The binder in this run covers the exposed edge of a β-sheet and the face of the helix beside it, a surface that offers backbone hydrogen bonds, hydrophobic patches and a rim of charged side chains. The target is a bacterial GNAT family N-acetyltransferase, and the binder is a 90-residue minibinder.

Target: MHPLAPEVAAAFWTRSLAAADAGERVVLGAMEDGQVVATVTMHLDCPPNQPHRGEIAKMMTRVSRRGRGIARALMLEAERIAVERGRTLLTLDTGTDDGAGALYERLGFVRAGVIPDYALKPHGGLQGTTIYWKRLSAP

Starting binder: DKIFIFTFEMNKDGTLRLGLIIYERTDDGLVPTGSAEVENVKSPEEAIRKFLLLIRAFMVDDDDDDEELEKLAKDFSKILEEFLRREKNQ

The predicted pose of the binder on its target:
Amino acid sequence: MHPLAPEVAAAFWTRSLAAADAGERVVLGAMEDGQVVATVTMHLDCPPNQPHRGEIAKMMTRVSRRGRGIARALMLEAERIAVERGRTLLTLDTGTDDGAGALYERLGFVRAGVIPDYALKPHGGLQGTTIYWKRLSAP
Amino acid sequence: DKIFIFTFEMNKDGTLRLGLIIYERTDDGLVPTGSAEVENVKSPEEAIRKFLLLIRAFMVDDDDDDEELEKLAKDFSKILEEFLRREKNQ
Repeated sequence: MHPLAPEVAAAFWTRSLAAADAGERVVLGAMEDGQVVATVTMHLDCPPNQPHRGEIAKMMTRVSRRGRGIARALMLEAERIAVERGRTLLTLDTGTDDGAGALYERLGFVRAGVIPDYALKPHGGLQGTTIYWKRLSAP
Repeated sequence: DKIFIFTFEMNKDGTLRLGLIIYERTDDGLVPTGSAEVENVKSPEEAIRKFLLLIRAFMVDDDDDDEELEKLAKDFSKILEEFLRREKNQ
């Protein structure tokens, strides 16, 4: 094992603790034509041994507004904020049958795998969840 | 033609951070054209007031009306209320 120098390790932990204390969740929403048309939540309160990770949850876009670049804009802003908060890894999971995987792949997320029978579908039955990750560039 | 992206997060001391980015739709996609940020917001009521002020400042330049602002305030307030309800579980 090649440990970091004490001064570098201390500075890293100090910056990571400050970032973890700044906020635990970020909500982003997009508004068009006097309406909120998309939202996403980013969790920054991952376990203490994961101060570098953020979790994307609850991406929702109105059906009539899909395909217009709005979800992409929300995710790019979430990534910018994550980097500002010292996060170098984003993770998420999305219903395998929901079709959102293509968006995340176009945004540079990498599919890690599928957990079968993860959630109920709205009209009955079970679906899996697909897990994605993305490494973020340093500021 | 404009898309507003708002952000908010709650600091651990209970204050809010509120952000706004304005995008315009162009032939090349969405282009950011302005932004504003407010820190140390001390209450949900202040957050709603500050949000309205930020949105009005950008919408006045485009001949906006007050009815659209009220709709946006309602949507923002709902999202903020849901966010605050979940903070109780942390």

Every structure and binding verdict here is a computational prediction, untested by experiment. At the outset, binder strand 1 pairs with the target strand running from Val27 to Met31, strand 2 reaches toward the target helix, and helix 2 lies across the sheet. Each round mutates the incumbent, the best design so far.

Would you expect p.Lys2Tyr, p.Leu20Phe and p.Phe83Leu together to destabilise the complex? Yes, it is predicted to be less stable. Binder Phe83, in helix 2, rests against target Arg25 and Val27 and makes a backbone hydrogen bond with Arg25, whereas leucine only grazes Val27. Positions 2 and 20 hardly engage the target before or after. The missing ring is the likeliest cause, though it is not tested alone, and the starting design stays.

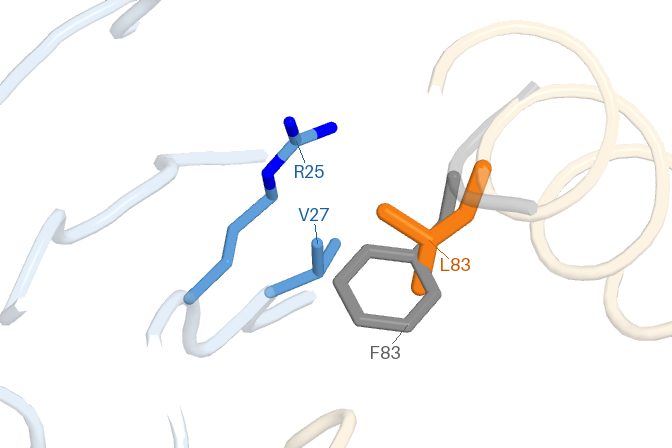
Binder p.Phe83Leu beside target Arg25 and Val27, with the old side chain gray, the new one orange and target residues blue. In every panel, a dashed line is a polar contact in that particular model; the discussion ignores those that don't recur across predictions.

Is binding worse or better with p.Gln90Lys? Neither; the prediction is about the same. The binder's terminal glutamine only brushes target Glu24, Arg25 and Asp45, and lysine finds no lasting partner as the pose shifts. There seems to be little here to lose.

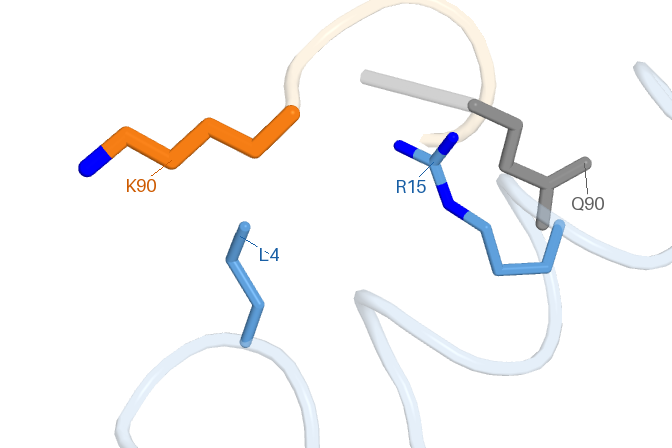
p.Gln90Lys with target Leu4 and Arg15, the old binder overlaid on the new pose.

Which binds more strongly, the incumbent or a variant with p.Lys2Arg, p.Lys71Arg and p.Glu87Leu? They look equivalent in the model. Both arginines stay peripheral. In helix 2, Leu87 gives up the glutamate's salt bridge to target Arg25, but also escapes the like charge of target Glu24, while binder Glu37 gains a bridge to target Arg80. These effects may cancel, and none of the mutations is kept.

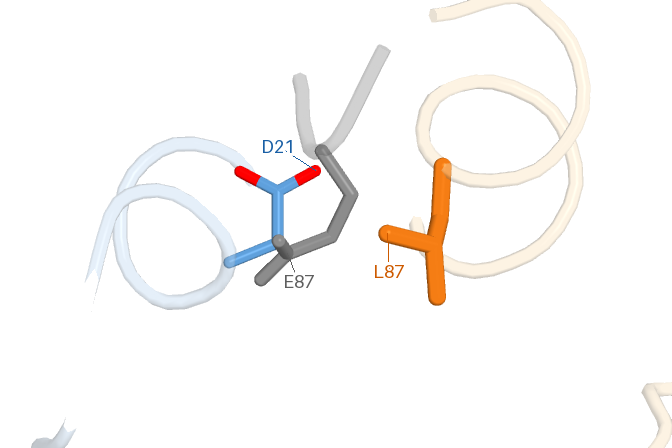
p.Glu87Leu with target Asp21, the old binder overlaid on the new pose.

Is p.Glu9Gln a gain-of-affinity substitution? Yes, predicted affinity improves. Binder Glu9, in strand 1, lies against target Val26 and forms a salt bridge with Arg85. Glutamine keeps Val26, adds target Ile81 and meets Arg85 with a hydrogen bond. Around it, binder Met10 extends the backbone pairing to target Arg25, binder Asn11 bonds to Arg85, and binder Arg17 bridges to target Glu84, no longer crowding Arg85.

A neutral amide is cheaper to remove from water than a carboxylate, which plausibly lets this end of the strand settle against hydrophobic side chains. This variant becomes the incumbent.

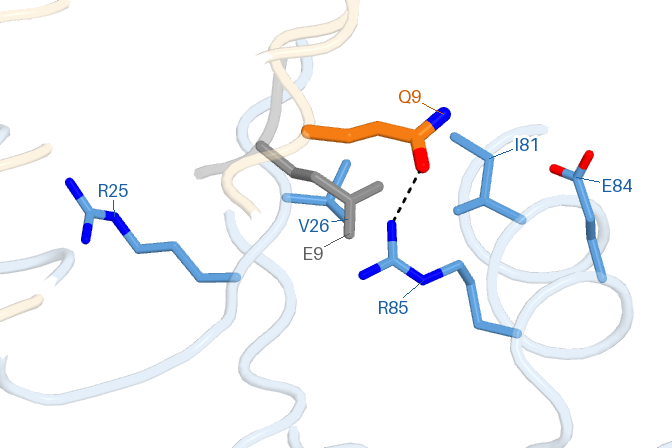
p.Glu9Gln with target Arg25, Val26, Ile81, Glu84 and Arg85, the old binder overlaid on the new pose.

Should p.Phe8Leu, p.Ile21Leu and p.Leu84Ile destabilise the complex? No, predicted stability holds about level. Binder Leu8 preserves the backbone bond to target Val27 and touches target Trp13, and Leu21 in strand 2 leans on target Glu77 as isoleucine does. Position 84 loses only a faint contact with target Arg25. The pose moves, but these hydrophobic exchanges appear tolerated, and the incumbent stays.

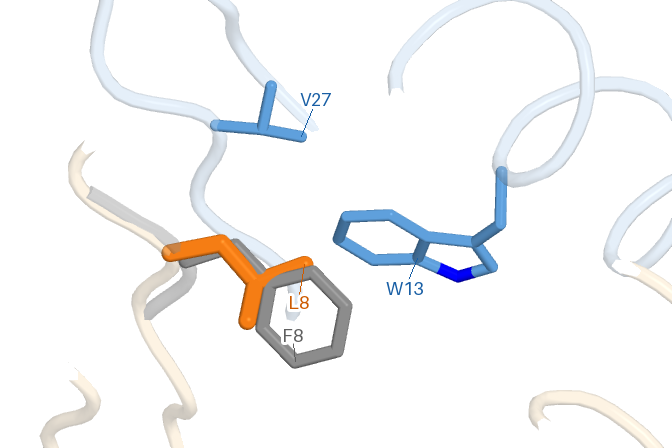
p.Phe8Leu beside target Trp13 and Val27.

Is binding worse or better with p.Ile3Tyr, p.Arg25Lys and p.Asp75Ala? Worse, by prediction. Binder Tyr3 retains isoleucine's contacts with target Glu32 and Ile70 and adds a hydrogen bond to Glu32. Binder Ala75 trades light contact with target Gly34, Gln35 and Val36 for packing on Met31.

The clearest loss is in strand 2, where binder Arg25 lies against target Arg68 and bonds to its backbone despite their like charges. Lysine, lacking the flat guanidinium group, does neither. The pose also shifts and binder Asn11 releases target Arg85, so blame cannot be fixed on one mutation. All three are dropped.

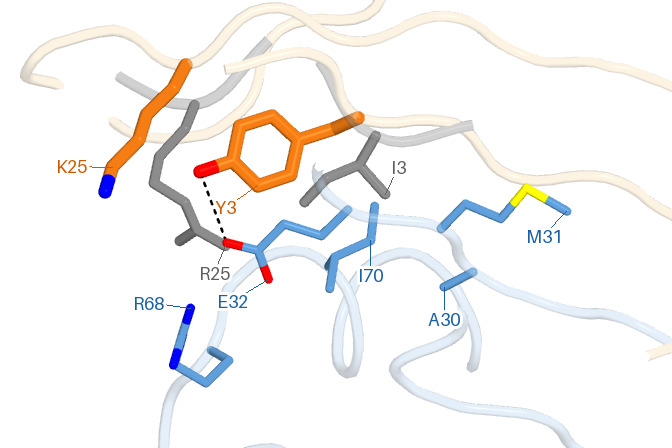
p.Ile3Tyr and p.Arg25Lys with target Ala30, Met31, Glu32, Arg68 and Ile70.

How does p.Glu70Ser rank against the incumbent? The two are predicted to bind about equally. Neither glutamate nor serine at this helix 2 position holds on to the target, which probably explains why removing the charge matters so little.

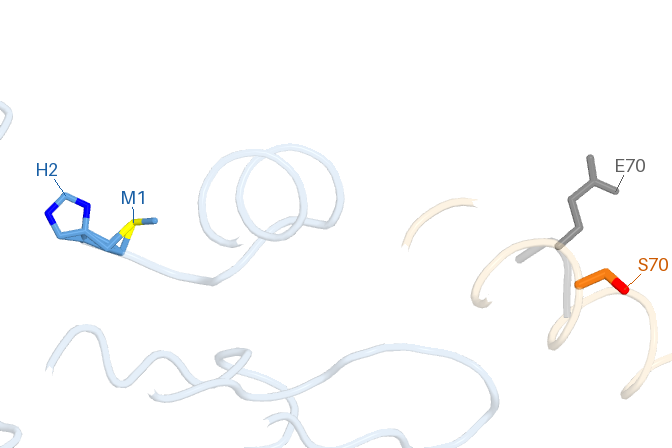
p.Glu70Ser with target Met1 and His2.

Does p.Phe8Ile gain affinity? No, computed affinity is essentially unchanged. Either binder residue pairs with target Val27 through the backbone, a bond that needs no particular side chain. Binder Asp75 gains packing and a backbone-directed hydrogen bond at target Val36, but this does not displace the incumbent.

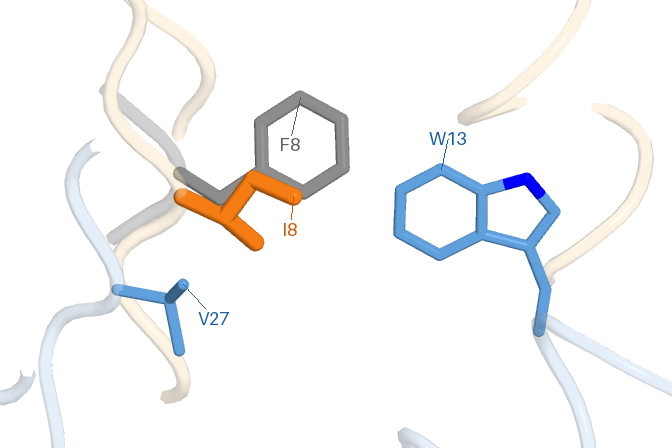
p.Phe8Ile beside target Trp13 and Val27.

Would you expect p.Ile3Val, p.Pro44Glu and p.Glu87Ala to destabilise the complex? No, modelled stability stays about the same. The shorter binder Val3 keeps target Glu32 but lets go of Ile70, while binder Arg25 gains a salt bridge to Glu32, perhaps in compensation. Position 44, in helix 1, makes no steady contact either way. Binder Glu87 has no regular partner in this incumbent, and alanine merely skims target Ala22 and Arg25.

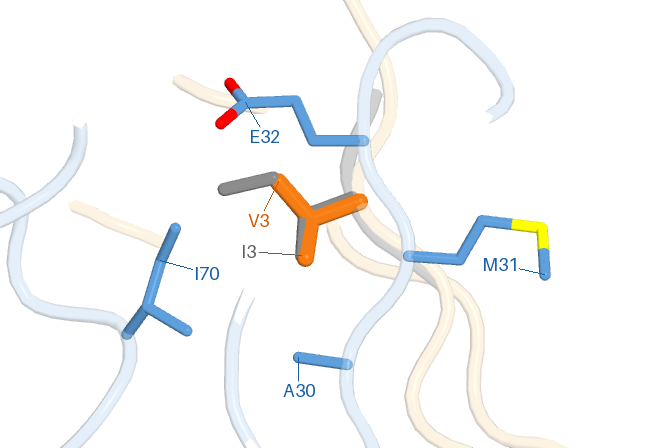
p.Ile3Val with target Ala30, Met31, Glu32 and Ile70.

Is binding worse or better with p.Phe4Leu, p.Leu20Ala and p.Glu70Met? Neither, as far as the prediction goes. Binder Leu4 reproduces both the backbone bond and the packing that phenylalanine makes with target Met31, so an aromatic ring seems optional here. Binder position 20 stays clear of the target, and Met70 only grazes target Leu4.

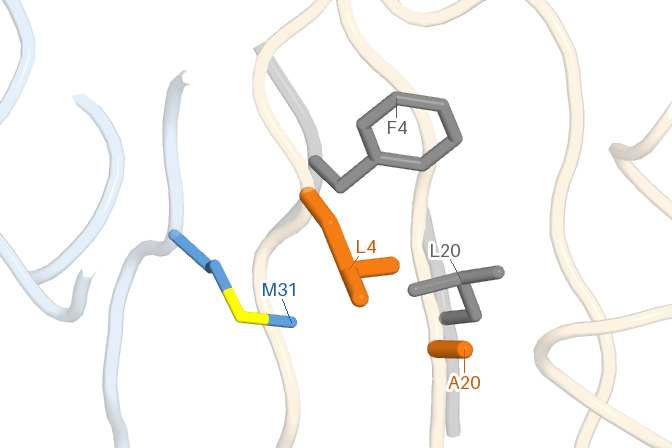
p.Phe4Leu and p.Leu20Ala with target Met31.

Set p.Pro44Glu, p.Arg86Asp and p.Glu87Val against the incumbent: which binds more strongly? Neither is predicted to lead. All three original binder residues lack steady target contacts, as do the new Glu44 and Asp86. In a shifted pose, Val87 rests on target Arg25, but binder Arg17 comes near the like charge of target Arg85, possibly offsetting that gain. The incumbent stands.

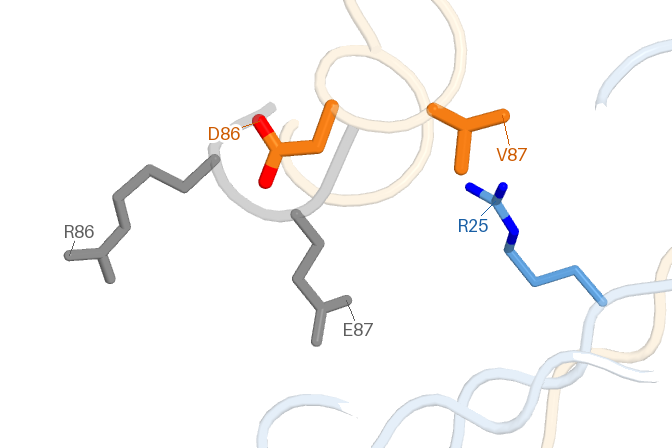
p.Arg86Asp and p.Glu87Val with target Arg25, the old binder overlaid on the new pose.

Is p.Lys74Glu a gain-of-affinity substitution? No, expected affinity stays level. The lysine in helix 2 has no steady partner, while glutamate meets target Leu4. As the pose moves, binder Pro44, Leu80 and Leu84 reach target Ala10, Trp13 and Ser16 respectively, and binder Lys12 leaves target Glu24. Touching more of the target evidently need not raise the prediction.

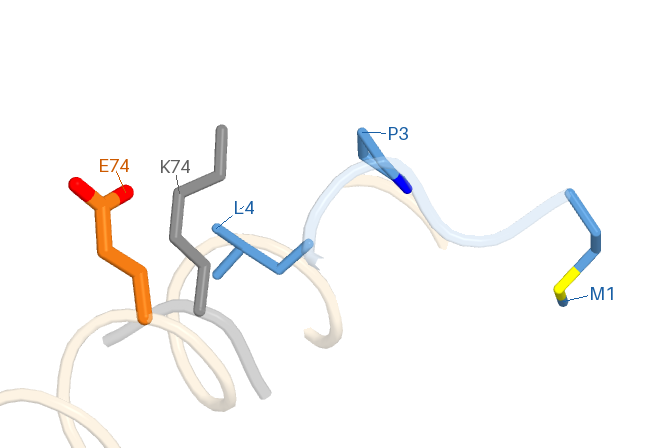
p.Lys74Glu with target Met1, Pro3 and Leu4.

Might p.Thr7Ser, p.Pro44Glu and p.Glu87Val destabilise the complex? No, it is predicted to be about as stable. Binder Thr7 in strand 1 contacts target Leu28 and Ile81; serine, a methyl group smaller, keeps only Leu28. Glu44 remains unengaged and Val87 nearly so. The shifted pose brings binder Ile5 to target Glu77, binder Phe6 to target Ala30 and binder Arg25 to target Glu32, which may make up the loss.

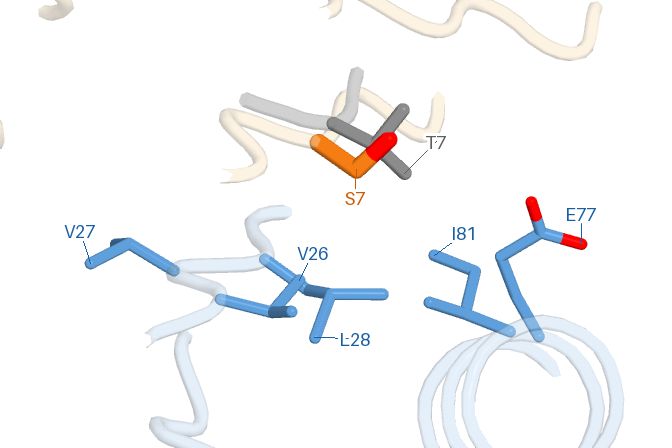
p.Thr7Ser with target Val26, Val27, Leu28, Glu77 and Ile81.

Is binding worse or better with p.Pro44Ala, p.Leu69Ile and p.Glu87Val? The model finds it much the same. None of these helical binder positions holds a target contact before or after. The pose adjusts and binder Phe6 picks up target Ala30, but the incumbent remains.

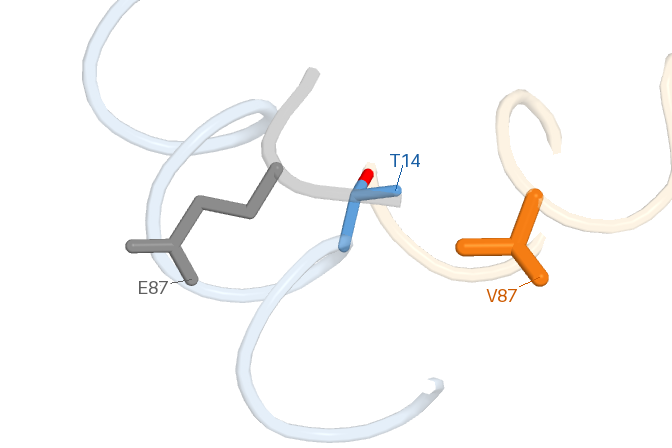
p.Glu87Val with target Thr14, the old binder overlaid on the new pose.

How does a variant with p.Phe8Ile, p.Arg86Asp and p.Glu87Val rank against the incumbent? The variant is predicted to bind far more strongly. Binder Ile8 now adds side-chain packing to its backbone bond with target Val27. Where Arg86 has no steady contact, Asp86 forms a salt bridge with target Lys58 and a backbone hydrogen bond with target Arg25, which Val87 touches lightly. In the new pose, binder Glu68, Leu72 and Asp75 also engage target Gly34, Gln35 and Val36 respectively.

Recall that p.Phe8Ile alone makes no difference, nor do the other two alongside p.Pro44Glu. The gain therefore seems to need a combination: perhaps the compact isoleucine lets helix 2 settle where aspartate can reach a basic patch. All three mutations are carried into the new incumbent.

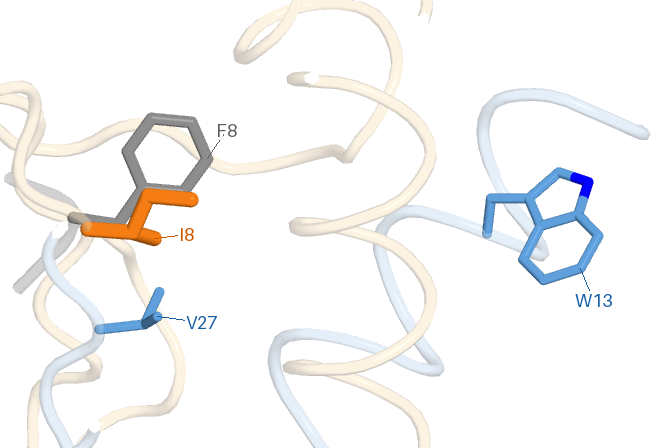
p.Phe8Ile with target Trp13 and Val27.

Does p.Asp75Asn gain affinity? No, predicted affinity is about unchanged. Binder Asn75 still sits on target Val36, but its hydrogen bond moves from the backbone of Val36 to that of Gly34. Binder Lys71 takes over Gly34 packing from Glu68, and binder Leu72 loses target Gln35. The site appears to accept either small polar residue, and aspartate stays.

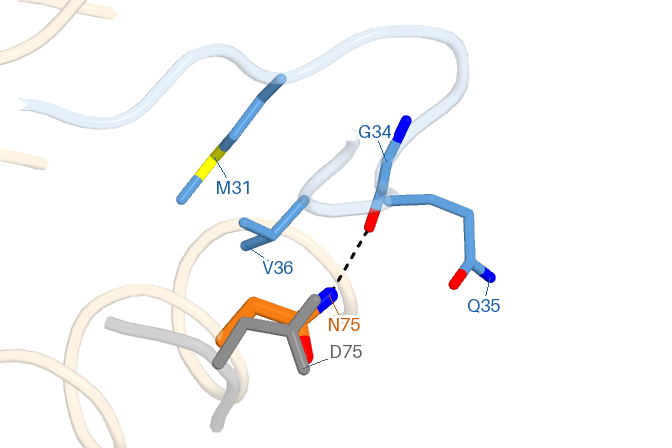
p.Asp75Asn with target Met31, Gly34, Gln35 and Val36.

Would you expect p.Phe6Val, p.Phe83Leu and p.Leu84Gln to destabilise the complex? Yes, the predicted loss is large. Binder Phe6 covers target Gly29 and Met31; valine keeps the backbone bond and Met31, but leaves the glycine uncovered. Binder Phe83 spans target Arg25, Val26 and Val27, while leucine reaches only Val27. Gln84 swaps leucine's faint touch on target Leu17 for contact with Arg15.

The pose shifts, and binder Phe4, Ile8 and Glu68 lose packing too. Glycine has no side chain, so a large ring may be needed to fill the space above it. Both variants carrying p.Phe83Leu also fare worse, although neither ring is removed in isolation. These mutations are discarded.

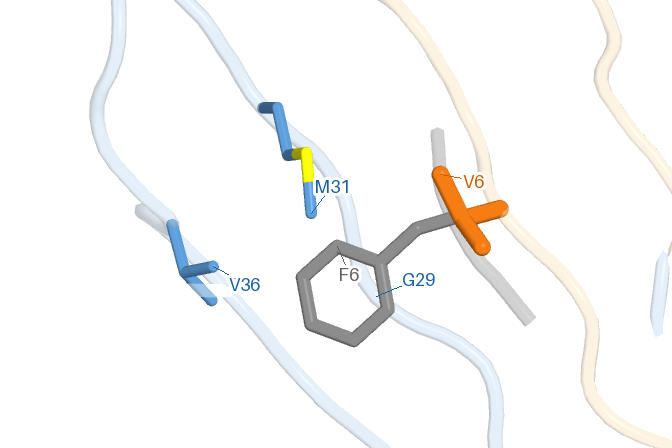
p.Phe6Val with target Gly29, Met31 and Val36.

Is binding worse or better with p.Ile3Val alone? Neither; it is predicted to be about equal. Binder Val3 again keeps target Glu32 and loses Ile70, and binder Arg25 again bridges to Glu32. Binder Gln9 adds packing on target Arg85, while binder Arg17 approaches that like charge. The trade looks even, so isoleucine stays.

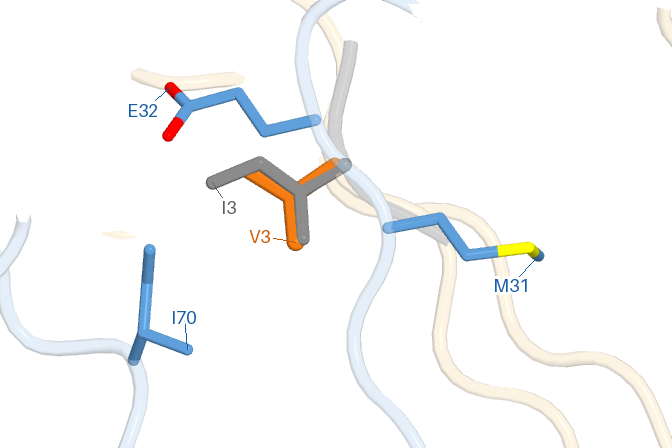
p.Ile3Val with target Met31, Glu32 and Ile70.

The best design overall carries p.Phe8Ile, p.Glu9Gln, p.Arg86Asp and p.Glu87Val. Its interface is modelled with confidence, and its predicted binding is far better than that of the start.

Final binder: DKIFIFTIQMNKDGTLRLGLIIYERTDDGLVPTGSAEVENVKSPEEAIRKFLLLIRAFMVDDDDDDEELEKLAKDFSKILEEFLRDVKNQ

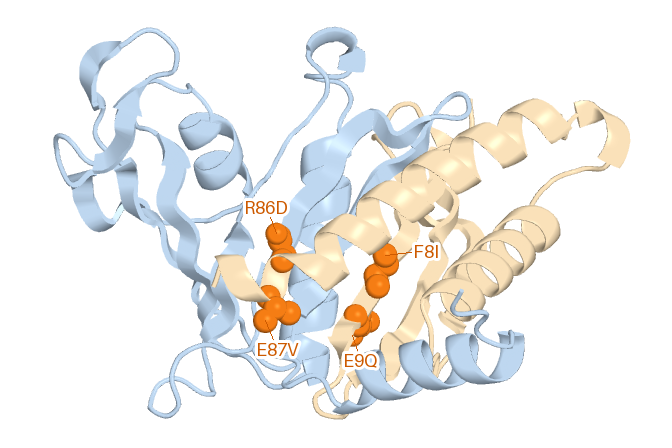
The whole final complex, with the target pale blue, the binder pale orange and side chains that differ from the start as orange spheres.

What does this target want from a binder? The predictions favor an extended strand whose positions 4, 6, 8 and 10 pair with the backbone of target Met31, Gly29, Val27 and Arg25. On its other face, binder Ile5 and Thr7 meet hydrophobic residues of the target's sheet and helix, and a neutral glutamine at 9 serves better than glutamate beside target Val26, Ile81 and Arg85. Some trimming is tolerated at binder positions 3, 4 and 7.

Over the sheet, they favor phenylalanine at binder positions 6 and 83, a small polar residue at 75, and isoleucine at 8 together with aspartate at 86, facing target Lys58, and valine at 87. They argue for caution about shrinking those two rings or replacing binder Arg25, though that evidence comes from grouped mutations, and they offer little reward for changing outlying binder positions such as 44, 70 and 74.